The target is endonuclease III from Synechocystis sp., a DNA repair enzyme that removes oxidized pyrimidines.

Target sequence: MSSLLRKMASKKQRATEILLILKKLYPGATCSLDYQTPVQLLVATILSAQCTDERVNKVTPALFQRYPDANALAYGDRQEIEELIHSTGFFRNKAKNIQGACRKIVEEFDGEVPQRMEELLTLPGVARKTANVVLAHAFGILAGVTVDTHVKRLSQRLGLTKATDPIRIERDLMKLIPQPDWENFSIHIIYHGRAVCAARKPLCGECQLAHLCPSAQAS

The starting design is a helical minibinder of 71 residues: MSEREKERALRALFRERREFVRQRAAAFEAGKAAFYRRHGEGRDEEAKQQFNQRYRQQNMAINRKIEAVEQ

Folding the sequences together gives this model.
């Protein structure tokens, strides 16, 4: 066993080195969802629930061409919105939430997406994950670590958390990762989860994090 | 810095951030056009990655100014 593995005893040291390696592997890593405005990012993030970002990105061009802003979405035809987003799944609830969120934005926030976590959480269909995505990518506000299915899986496999609840996972990760790196950590973990550390048959033999990973398996 | 000076500085910085965010769509189209002039068309994902990285850095720079005033 390498002495380097023994010297990286703390979770915090491992998390720091993990991020450094991931930044080298994925130097262009960025938000996978396509958007031009904060409203568009919010809507795309709602659509991404139980849906791939690739599928969302195939849907949103026609949606945003027809409904380019919060006012258009808020008072648009529910049935037409449902048809435009149908392939993302759960489209009736998603359309309801998109319109409800946009109505609240128009009526209570002067047509602009709010920039506070507590305000975002009042919007229909907006949980902490969605709010963190919008705050980080649209506004550069780092209020937490975004926890999606990739971040949950990899943070557990890497031994950075024992929690299963996304809020507790976020709390554990916030203690390990310096605040300026919170969204970088989420983004790079997501890229690695797609490329190497899949839910089924992770490619541990090709994983450059294997020496830092308690879950690593010989290929 | 006095409380009044701090409040005035923060209002100016919040205005700067709001305007920066409002300009994103135009900045993206300009950045994409500039990327295509240097590298050719057909590399849309790379153009997006470059823009988003620059945009995030600029956004975070504004937010660091805000944090510095709040301290």
């Amino acid at each position: 066993m390498s002495s380097l593995l023994r010297k990286m005893a703390s979770k915090k040291q491992r998390a720091t080195e993990i991020l450094l390696i991931l930044k080298k592997l994925y130097p262009g890593a960025t938000c996978s969802l396509d958007y031009q405005t904060p409203v568009q990012l919010l809507v795309a993030t709602i659509l991404s629930a139980q849906c791939t970002d690739e599928r969302v990105n195939k849907v949103t061009p026609a949606l945003f061409q027809r409904y380019p802003d919060a006012n258009a979405l808020a008072y648009g035809d529910r049935q037409e919105i449902e048809e435009l987003i149908h392939s993302t799944g759960f489209f009736r609830n998603k359309a309801k939430n998109i319109q409800g969120a946009c109505r609240k934005i128009v009526e209570e926030f002067d047509g602009e997406v709010p920039q506070r976590m507590e305000e975002l959480l009042t919007l229909p269909g907006v949980a902490r994950k969605t709010a963190n995505v919008v705050l980080a990518h649209a506004f550069g506000i780092l209020a937490g670590v975004t926890v999606d299915t990739h971040v949950k899986r990899l943070s557990q496999r890497l031994g950075l958390t024992k929690a299963t609840d996304p809020i507790r996972i976020e709390r554990d990760l916030m203690k390990l990762i310096p605040q300026p790196d919170w969204e970088n950590f989420s983004i790079h973990i997501i890229y690695h989860g797609r490329a190497v550390c899949a839910a089924r048959k992770p490619l541990c033999g090709e994983c450059q994090l294997a020496h830092l990973c308690p879950s690593a398996q010989a290929s | 810095m006095s409380e009044r000076e701090k409040e005035r500085a923060l209002r100016a910085l919040f205005r700067e951030r709001r305007e920066f965010v409002r300009q994103r769509a135009a900045a993206f189209e300009a950045g994409k056009a500039a990327f295509y002039r240097r590298h050719g068309e057909g590399r849309d994902e790379e153009a997006k990655q470059q823009f988003n990285q620059r945009y995030r850095q600029q956004n975070m720079a504004i937010n660091r100014k805000i944090e510095a005033v709040e301290q």

The site on the target has two main parts. One is a mostly loop stretch from P27 to P38. The other is a helix ending in A136 to F139, with the loop that follows from G140 to L142. Target residues E112, Q115 and several helical positions from Q179 to Y191 complete the surface.

The structures, and the effects of every mutation, are computed rather than measured. Each step mutates the best design so far, called the baseline, and is compared with it.

## Step 1: E29→T

In silico, the E29→T variant's affinity declines sharply relative to the starting design. Binder E29, in helix 1, only grazes target Q36, yet with threonine there the binder has no reliable placement. A β-branched side chain may weaken the helix, but the contacts do not explain so large a loss. E29 stays.

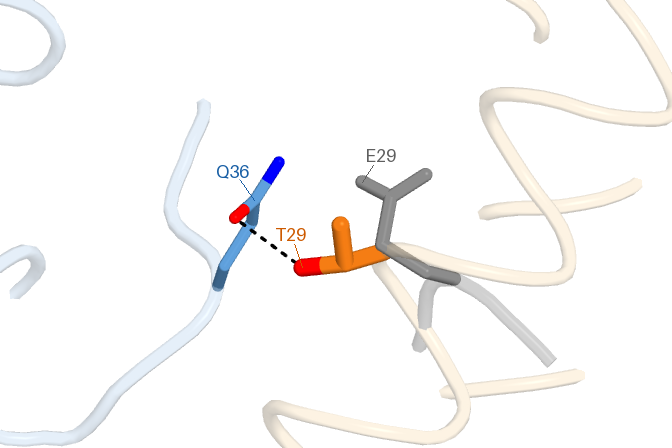
E29→T near target Q36, with the old binder overlaid on the new pose, the old side chain in gray, the new one in orange and the target in blue. Each close-up shows one of several predicted models, with close polar atoms joined by dashes; a bond that most other predictions lack is treated as absent in the text.

## Step 2: A25→P

Predicted affinity for the A25→P variant goes up. Both residues rest against target Q36 from helix 1. Elsewhere, binder Q49 gains a hydrogen bond to target Y191, while binder N52 loses one to target T30. Proline usually strains a helix, so the benefit may come from a small change in how the binder sits. P25 enters the baseline.

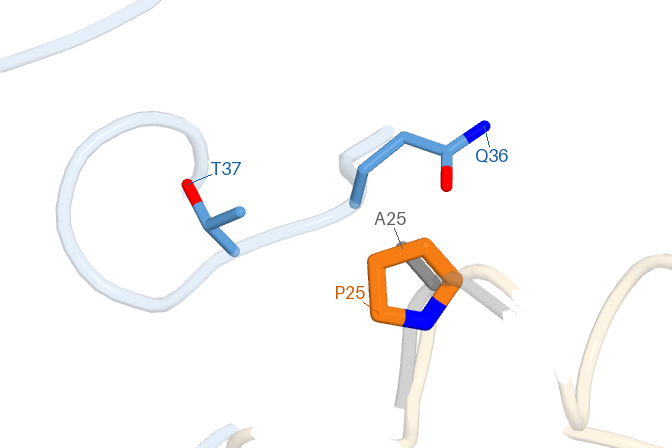
A25→P beside target Q36 and T37.

## Step 3: M60→V

Against the baseline, the M60→V variant ties on predicted affinity. In helix 2, methionine brushes target G140 and L142, whereas valine packs against G140. Binder R24 adds a hydrogen bond to target Y35, and binder R64 meets target P180. These added contacts bring no clear advantage, and M60 stays.

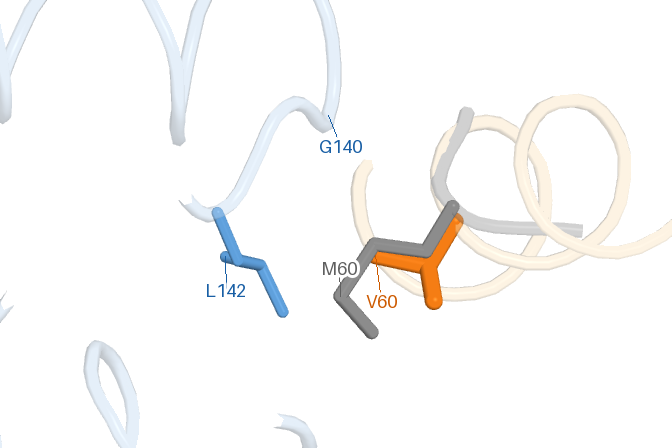
M60→V beside target G140 and L142.

## Step 4: V21→M

In silico, the V21→M variant's affinity falls far below the baseline. Binder V21, in helix 1, sits against target P38 and F139, a nonpolar surface suited to a compact hydrophobic side chain. With methionine, the modelled complex becomes uncertain, possibly because the longer chain does not fit. V21 is retained.

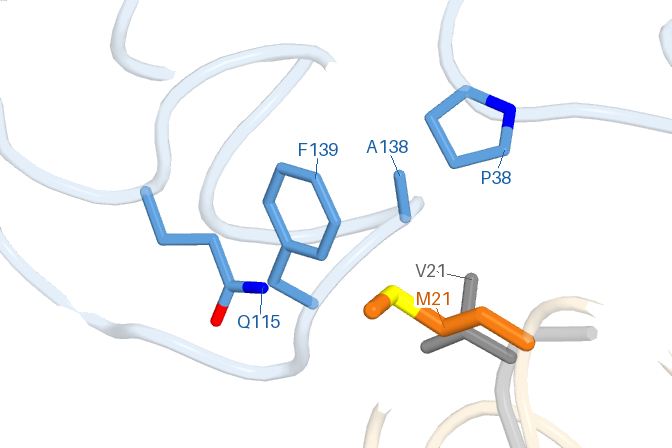
V21→M among target P38, Q115, A138 and F139.

## Step 5: P25→T and Q49→L

Predicted affinity for the variant carrying P25→T and Q49→L goes down steeply. In the baseline, binder P25 contacts target Q36, while binder Q49, in helix 2, lies against target T30 and hydrogen-bonds to Y191. The variant has no dependable pose. Leucine cannot make that hydrogen bond, and threonine may reshape helix 1, but their effects cannot be separated here. Neither is kept.

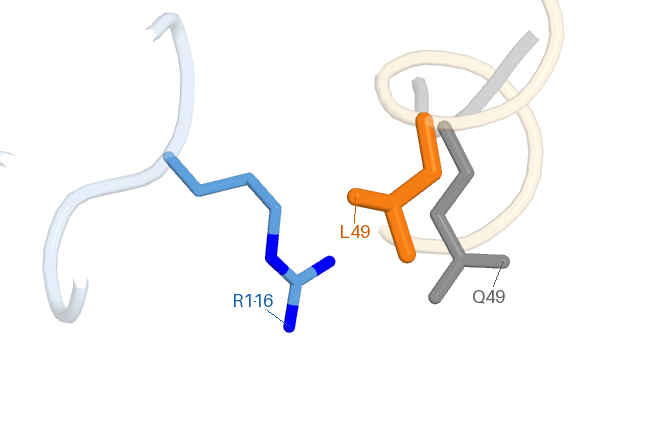
Q49→L with target R116, the old binder overlaid on the new pose.

## Step 6: R56→F

Against the baseline, the R56→F variant wins on predicted affinity. Arginine at this helix 2 position hydrogen-bonds to target N184. Phenylalanine instead packs against target A136, H137 and E183. Binder N63 also gains packing with target G140, while binder Q49 loses it with target G28.

A rigid ring plausibly buries this patch between target helices better than a flexible, charged side chain, which is costly to remove from water. F56 is carried forward.

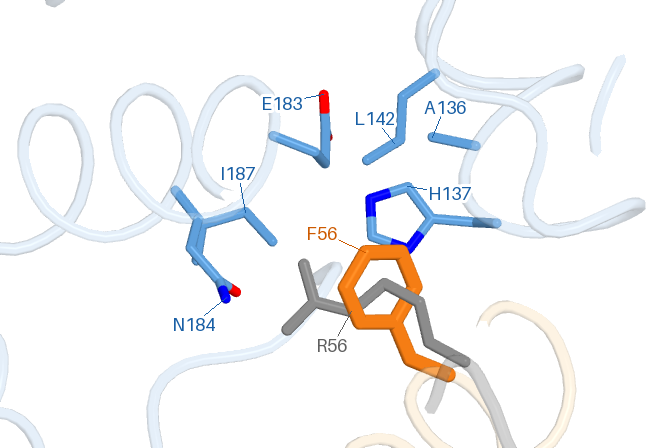
R56→F among target A136, H137, L142, E183, N184 and I187.

## Step 7: Y55→V

In silico, the Y55→V variant's affinity drops far below the baseline. Binder Y55, in helix 2, makes only glancing contact with target Y35, H137 and A138, but the valine variant cannot be placed with confidence. The large ring may fill space or support the binder's fold in a way that valine cannot, though its contacts leave the cause open. Y55 stays.

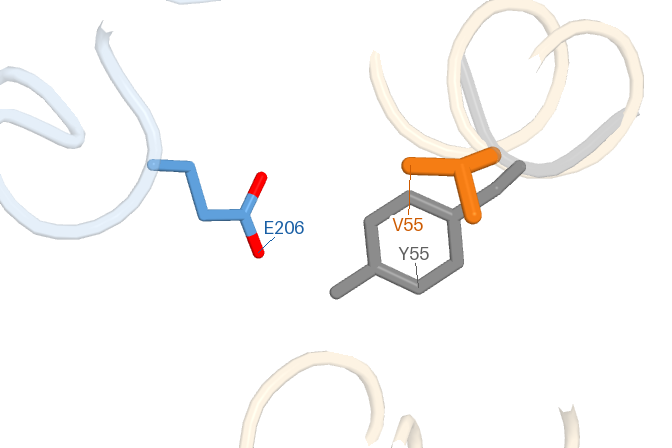
Y55→V with target E206, the old binder overlaid on the new pose.

## Step 8: R24→S

Predicted affinity for the R24→S variant goes down sharply. From helix 1, arginine lies against target Y35 and hydrogen-bonds to its backbone. Serine is probably too short to do either, and no convincing bound arrangement emerges with it. The baseline keeps R24.

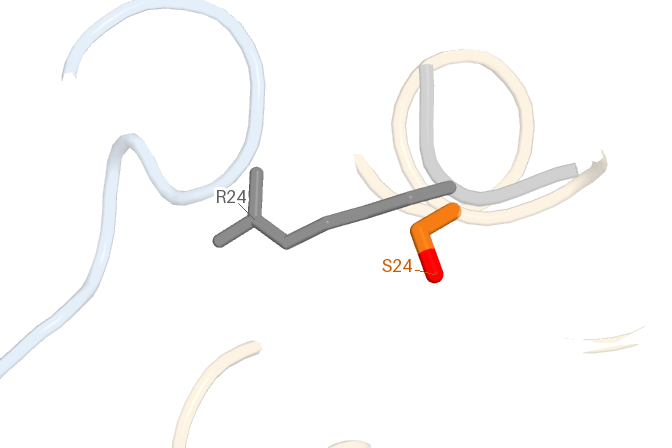
R24→S, with the old binder overlaid on the new pose.

## Step 9: Q49→T

Against the baseline, the Q49→T variant loses heavily on predicted affinity. Binder Q49 now only skims target G28, T30 and Y191, and threonine packs against G28. Binder R17, K48 and N63 gain packing with target F139, D34 and I141, respectively. However, binder N52, Q53 and M60 lose theirs with target T30, G28 and L142. The shorter, branched residue may seat helix 2 less well, and Q49 stays.

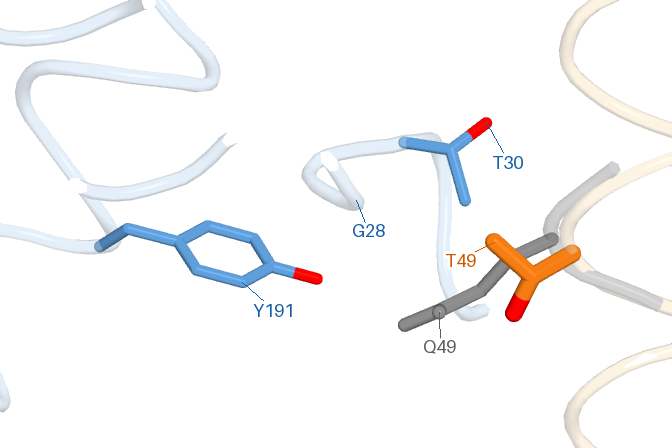
Q49→T beside target G28, T30 and Y191.

## Step 10: Q49→Y

In silico, the Q49→Y variant's affinity declines steeply relative to the baseline. Tyrosine replaces glutamine's light contacts with packing against target P27 and G28 and a hydrogen bond to the P27 backbone. Binder R18 gains a salt bridge with target E112, and binder R24 a hydrogen bond to the target Q36 backbone.

As with threonine, though, binder N52 and Q53 lose their packing with target T30 and G28, and here Q53 also loses its bond to the target P27 backbone. Glutamine may be useful because it lets these neighbors settle against the loop. It is retained.

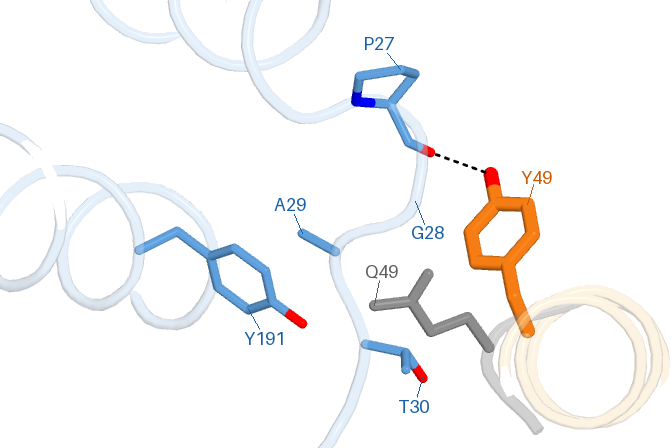
Q49→Y beside target P27, G28, A29, T30 and Y191.

## Step 11: F56→N

Predicted affinity for the F56→N variant goes down by a wide margin. Asparagine hardly reaches target A136, H137 and E183, which the ring covers. Binder Q49 and M60 gain contacts, while binder Q53 and N63 lose some. Together with the arginine comparison, this suggests that the patch rewards broad nonpolar packing over hydrogen-bonding capacity. F56 stays.

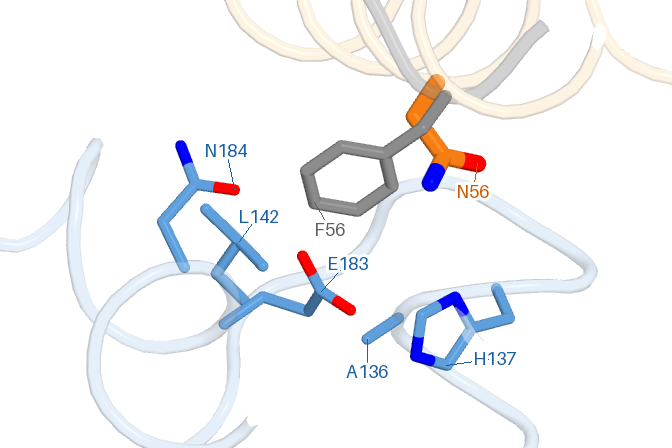
F56→N among target A136, H137, L142, E183 and N184.

## Step 12: N59→A

Against the baseline, the N59→A variant wins on predicted affinity. In helix 2, asparagine hydrogen-bonds to the target A138 backbone and packs against F139 and G140. Alanine only brushes the latter two, and binder N63 loses packing with target G140.

The contacts do not account for the gain. Alanine favors a helix more than asparagine does and avoids burying a polar amide, either of which could help. A59 joins the baseline.

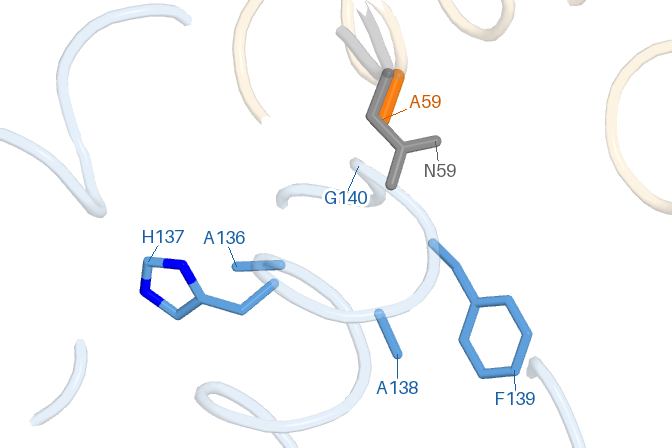
N59→A beside target A136 through G140.

## Step 13: V21→Q and Q53→L

In silico, affinity with V21→Q and Q53→L declines greatly relative to the baseline. Binder V21 normally contacts target P38 and F139, while binder Q53, in helix 2, lies against target G28 and hydrogen-bonds to the backbone of P27 and A29. The variant's placement is unreliable. One mutation brings a polar group to a nonpolar patch and the other removes a hydrogen-bonding amide, so either or both could be responsible. Both are dropped.

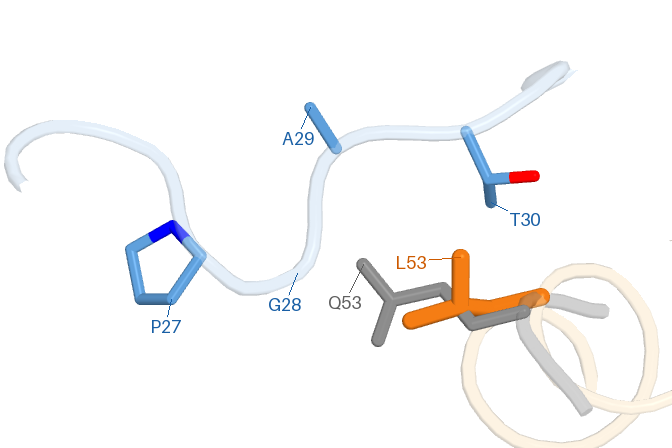
Q53→L beside target P27, G28, A29 and T30.

## Step 14: V21→M

Predicted affinity for V21→M, now on a baseline containing F56 and A59, goes down sharply. Valine's packing with target P38 and F139 again gives way to an uncertain complex. The same result in two backgrounds supports the inference that hydrophobicity is not enough here and that shape matters too. V21 remains.

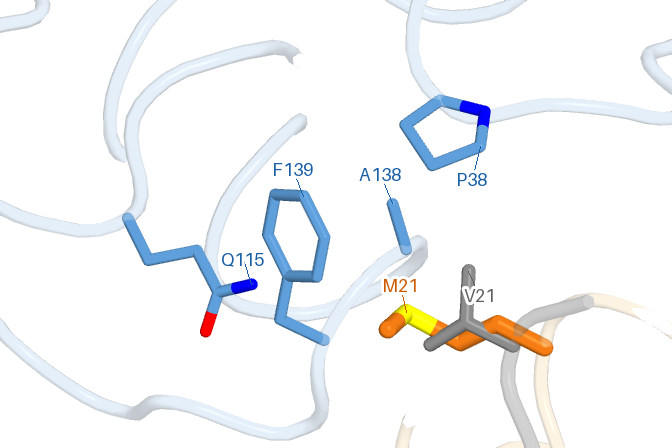
V21→M with target P38, Q115, A138 and F139.

## Step 15: Q53→S

Against the baseline, the Q53→S variant ties on predicted affinity. Serine gives up glutamine's backbone hydrogen bonds to target P27 and A29 and its packing with G28, and just grazes T30. Binder N52 gains a hydrogen bond to the target C31 backbone, which may compensate. Q53 stays, although its bonds appear dispensable in this setting.

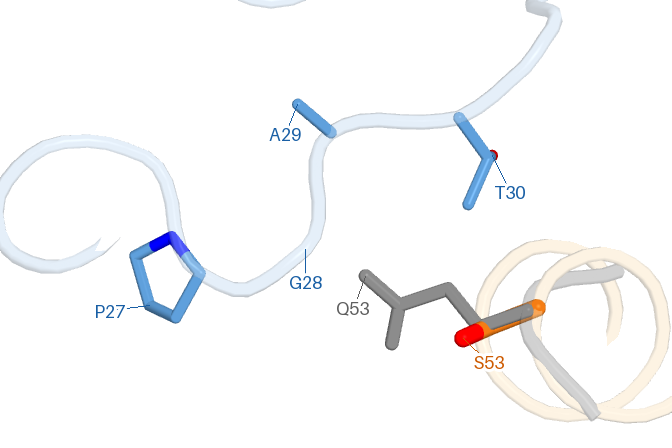
Q53→S beside target P27, G28, A29 and T30.

## Step 16: R18→K and M60→V

In silico, affinity with R18→K and M60→V improves slightly over the baseline. In helix 1, R18 has no consistent target contact, and lysine only approaches target E112. At binder position 60, methionine packs against target L142, while valine contacts both G140 and L142. Binder N52 gains a bond to the target C31 backbone, and binder N63 regains packing with target G140.

Valine may fit this loop more closely, but alone it tied on an earlier baseline, and lysine is untested alone. Neither can take the credit, and both are carried forward.

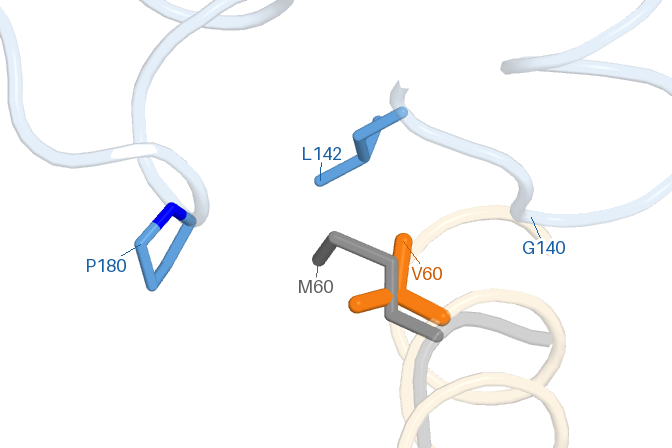
M60→V with target G140, L142 and P180.

## Step 17: N63→Q

Predicted affinity for the N63→Q variant goes up slightly. Late in helix 2, glutamine preserves asparagine's packing with target G140 and I141 but loses its hydrogen bond to the G140 backbone. Binder R17 gains a bond to the target F139 backbone. The longer side chain may allow a slightly better fit around this loop. Q63 enters the baseline.

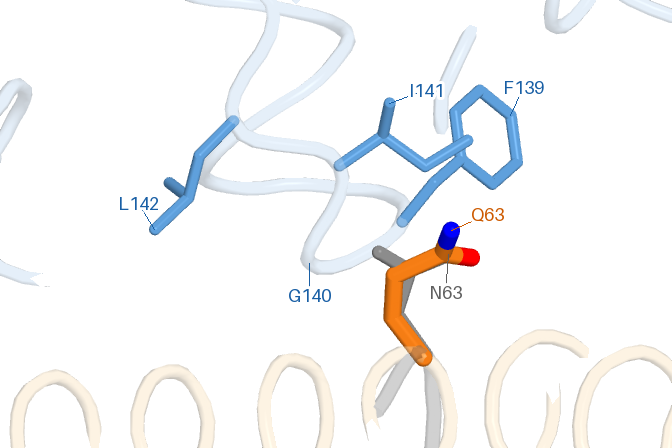
N63→Q beside target F139, G140, I141 and L142.

## Step 18: Q63→Y

Against the baseline, the Q63→Y variant ties on predicted affinity. Tyrosine keeps the packing with target G140 and I141, extends it to L142 and hydrogen-bonds to Q179. Target Q36 gains contacts with binder R24 and F28 but loses binder P25. Binder R17 and N52 also lose their backbone bonds to target F139 and C31. The gains and losses seem to cancel, and Q63 stays.

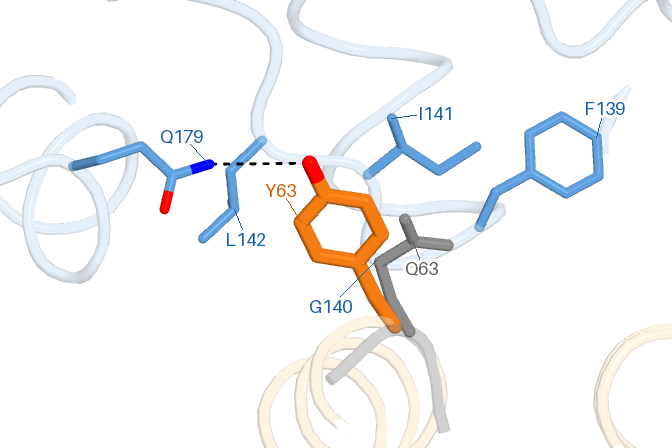
Q63→Y beside target F139, G140, I141, L142 and Q179.

## The resulting design

The best design is the variant from step 17, with predicted affinity far above the start. It carries R18→K, A25→P, R56→F, N59→A, M60→V and N63→Q.

Final sequence: MSEREKERALRALFRERKEFVRQRPAAFEAGKAAFYRRHGEGRDEEAKQQFNQRYFQQAVAIQRKIEAVEQ

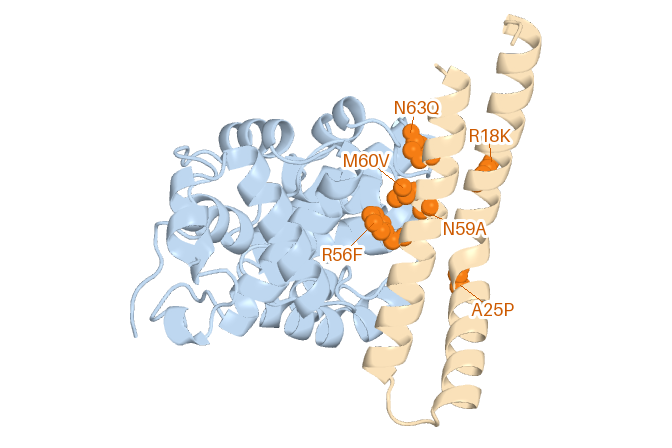
The final complex, with the target in pale blue, the binder in pale orange and side chains that differ from the start as orange spheres.

## What this target wants

On binder helix 1, the predictions favor a compact hydrophobic residue at 21 against target P38 and F139, and a long hydrogen-bond donor, arginine, at 24 against target Y35. Proline is preferred to alanine at 25, beside target Q36. Binder R17 contacts target Q115, F139 and I141, though no mutation tests its importance.

On helix 2, they favor an aromatic ring at 56 over target A136, H137, L142 and E183, with a small alanine at 59. Glutamine is preferred at 49, beside target T30 and Y191. Binder positions 53, 60 and 63 are more tolerant, with V60 and Q63 covering the target loop from G140 to L142. The salt bridge from binder K48 to target D34 is untested, as are the hydrogen bonds from binder N52 and R64 to target C31 and Q179.

The predictions argue against methionine at binder position 21, serine at 24, threonine or tyrosine at 49, and arginine or asparagine at 56. They also disfavor the β-branched replacements tried for E29 and Y55, although both residues make little contact when mutated. Added contacts alone are a poor guide at this site, so a mutation is best judged together with what its neighbors gain or lose.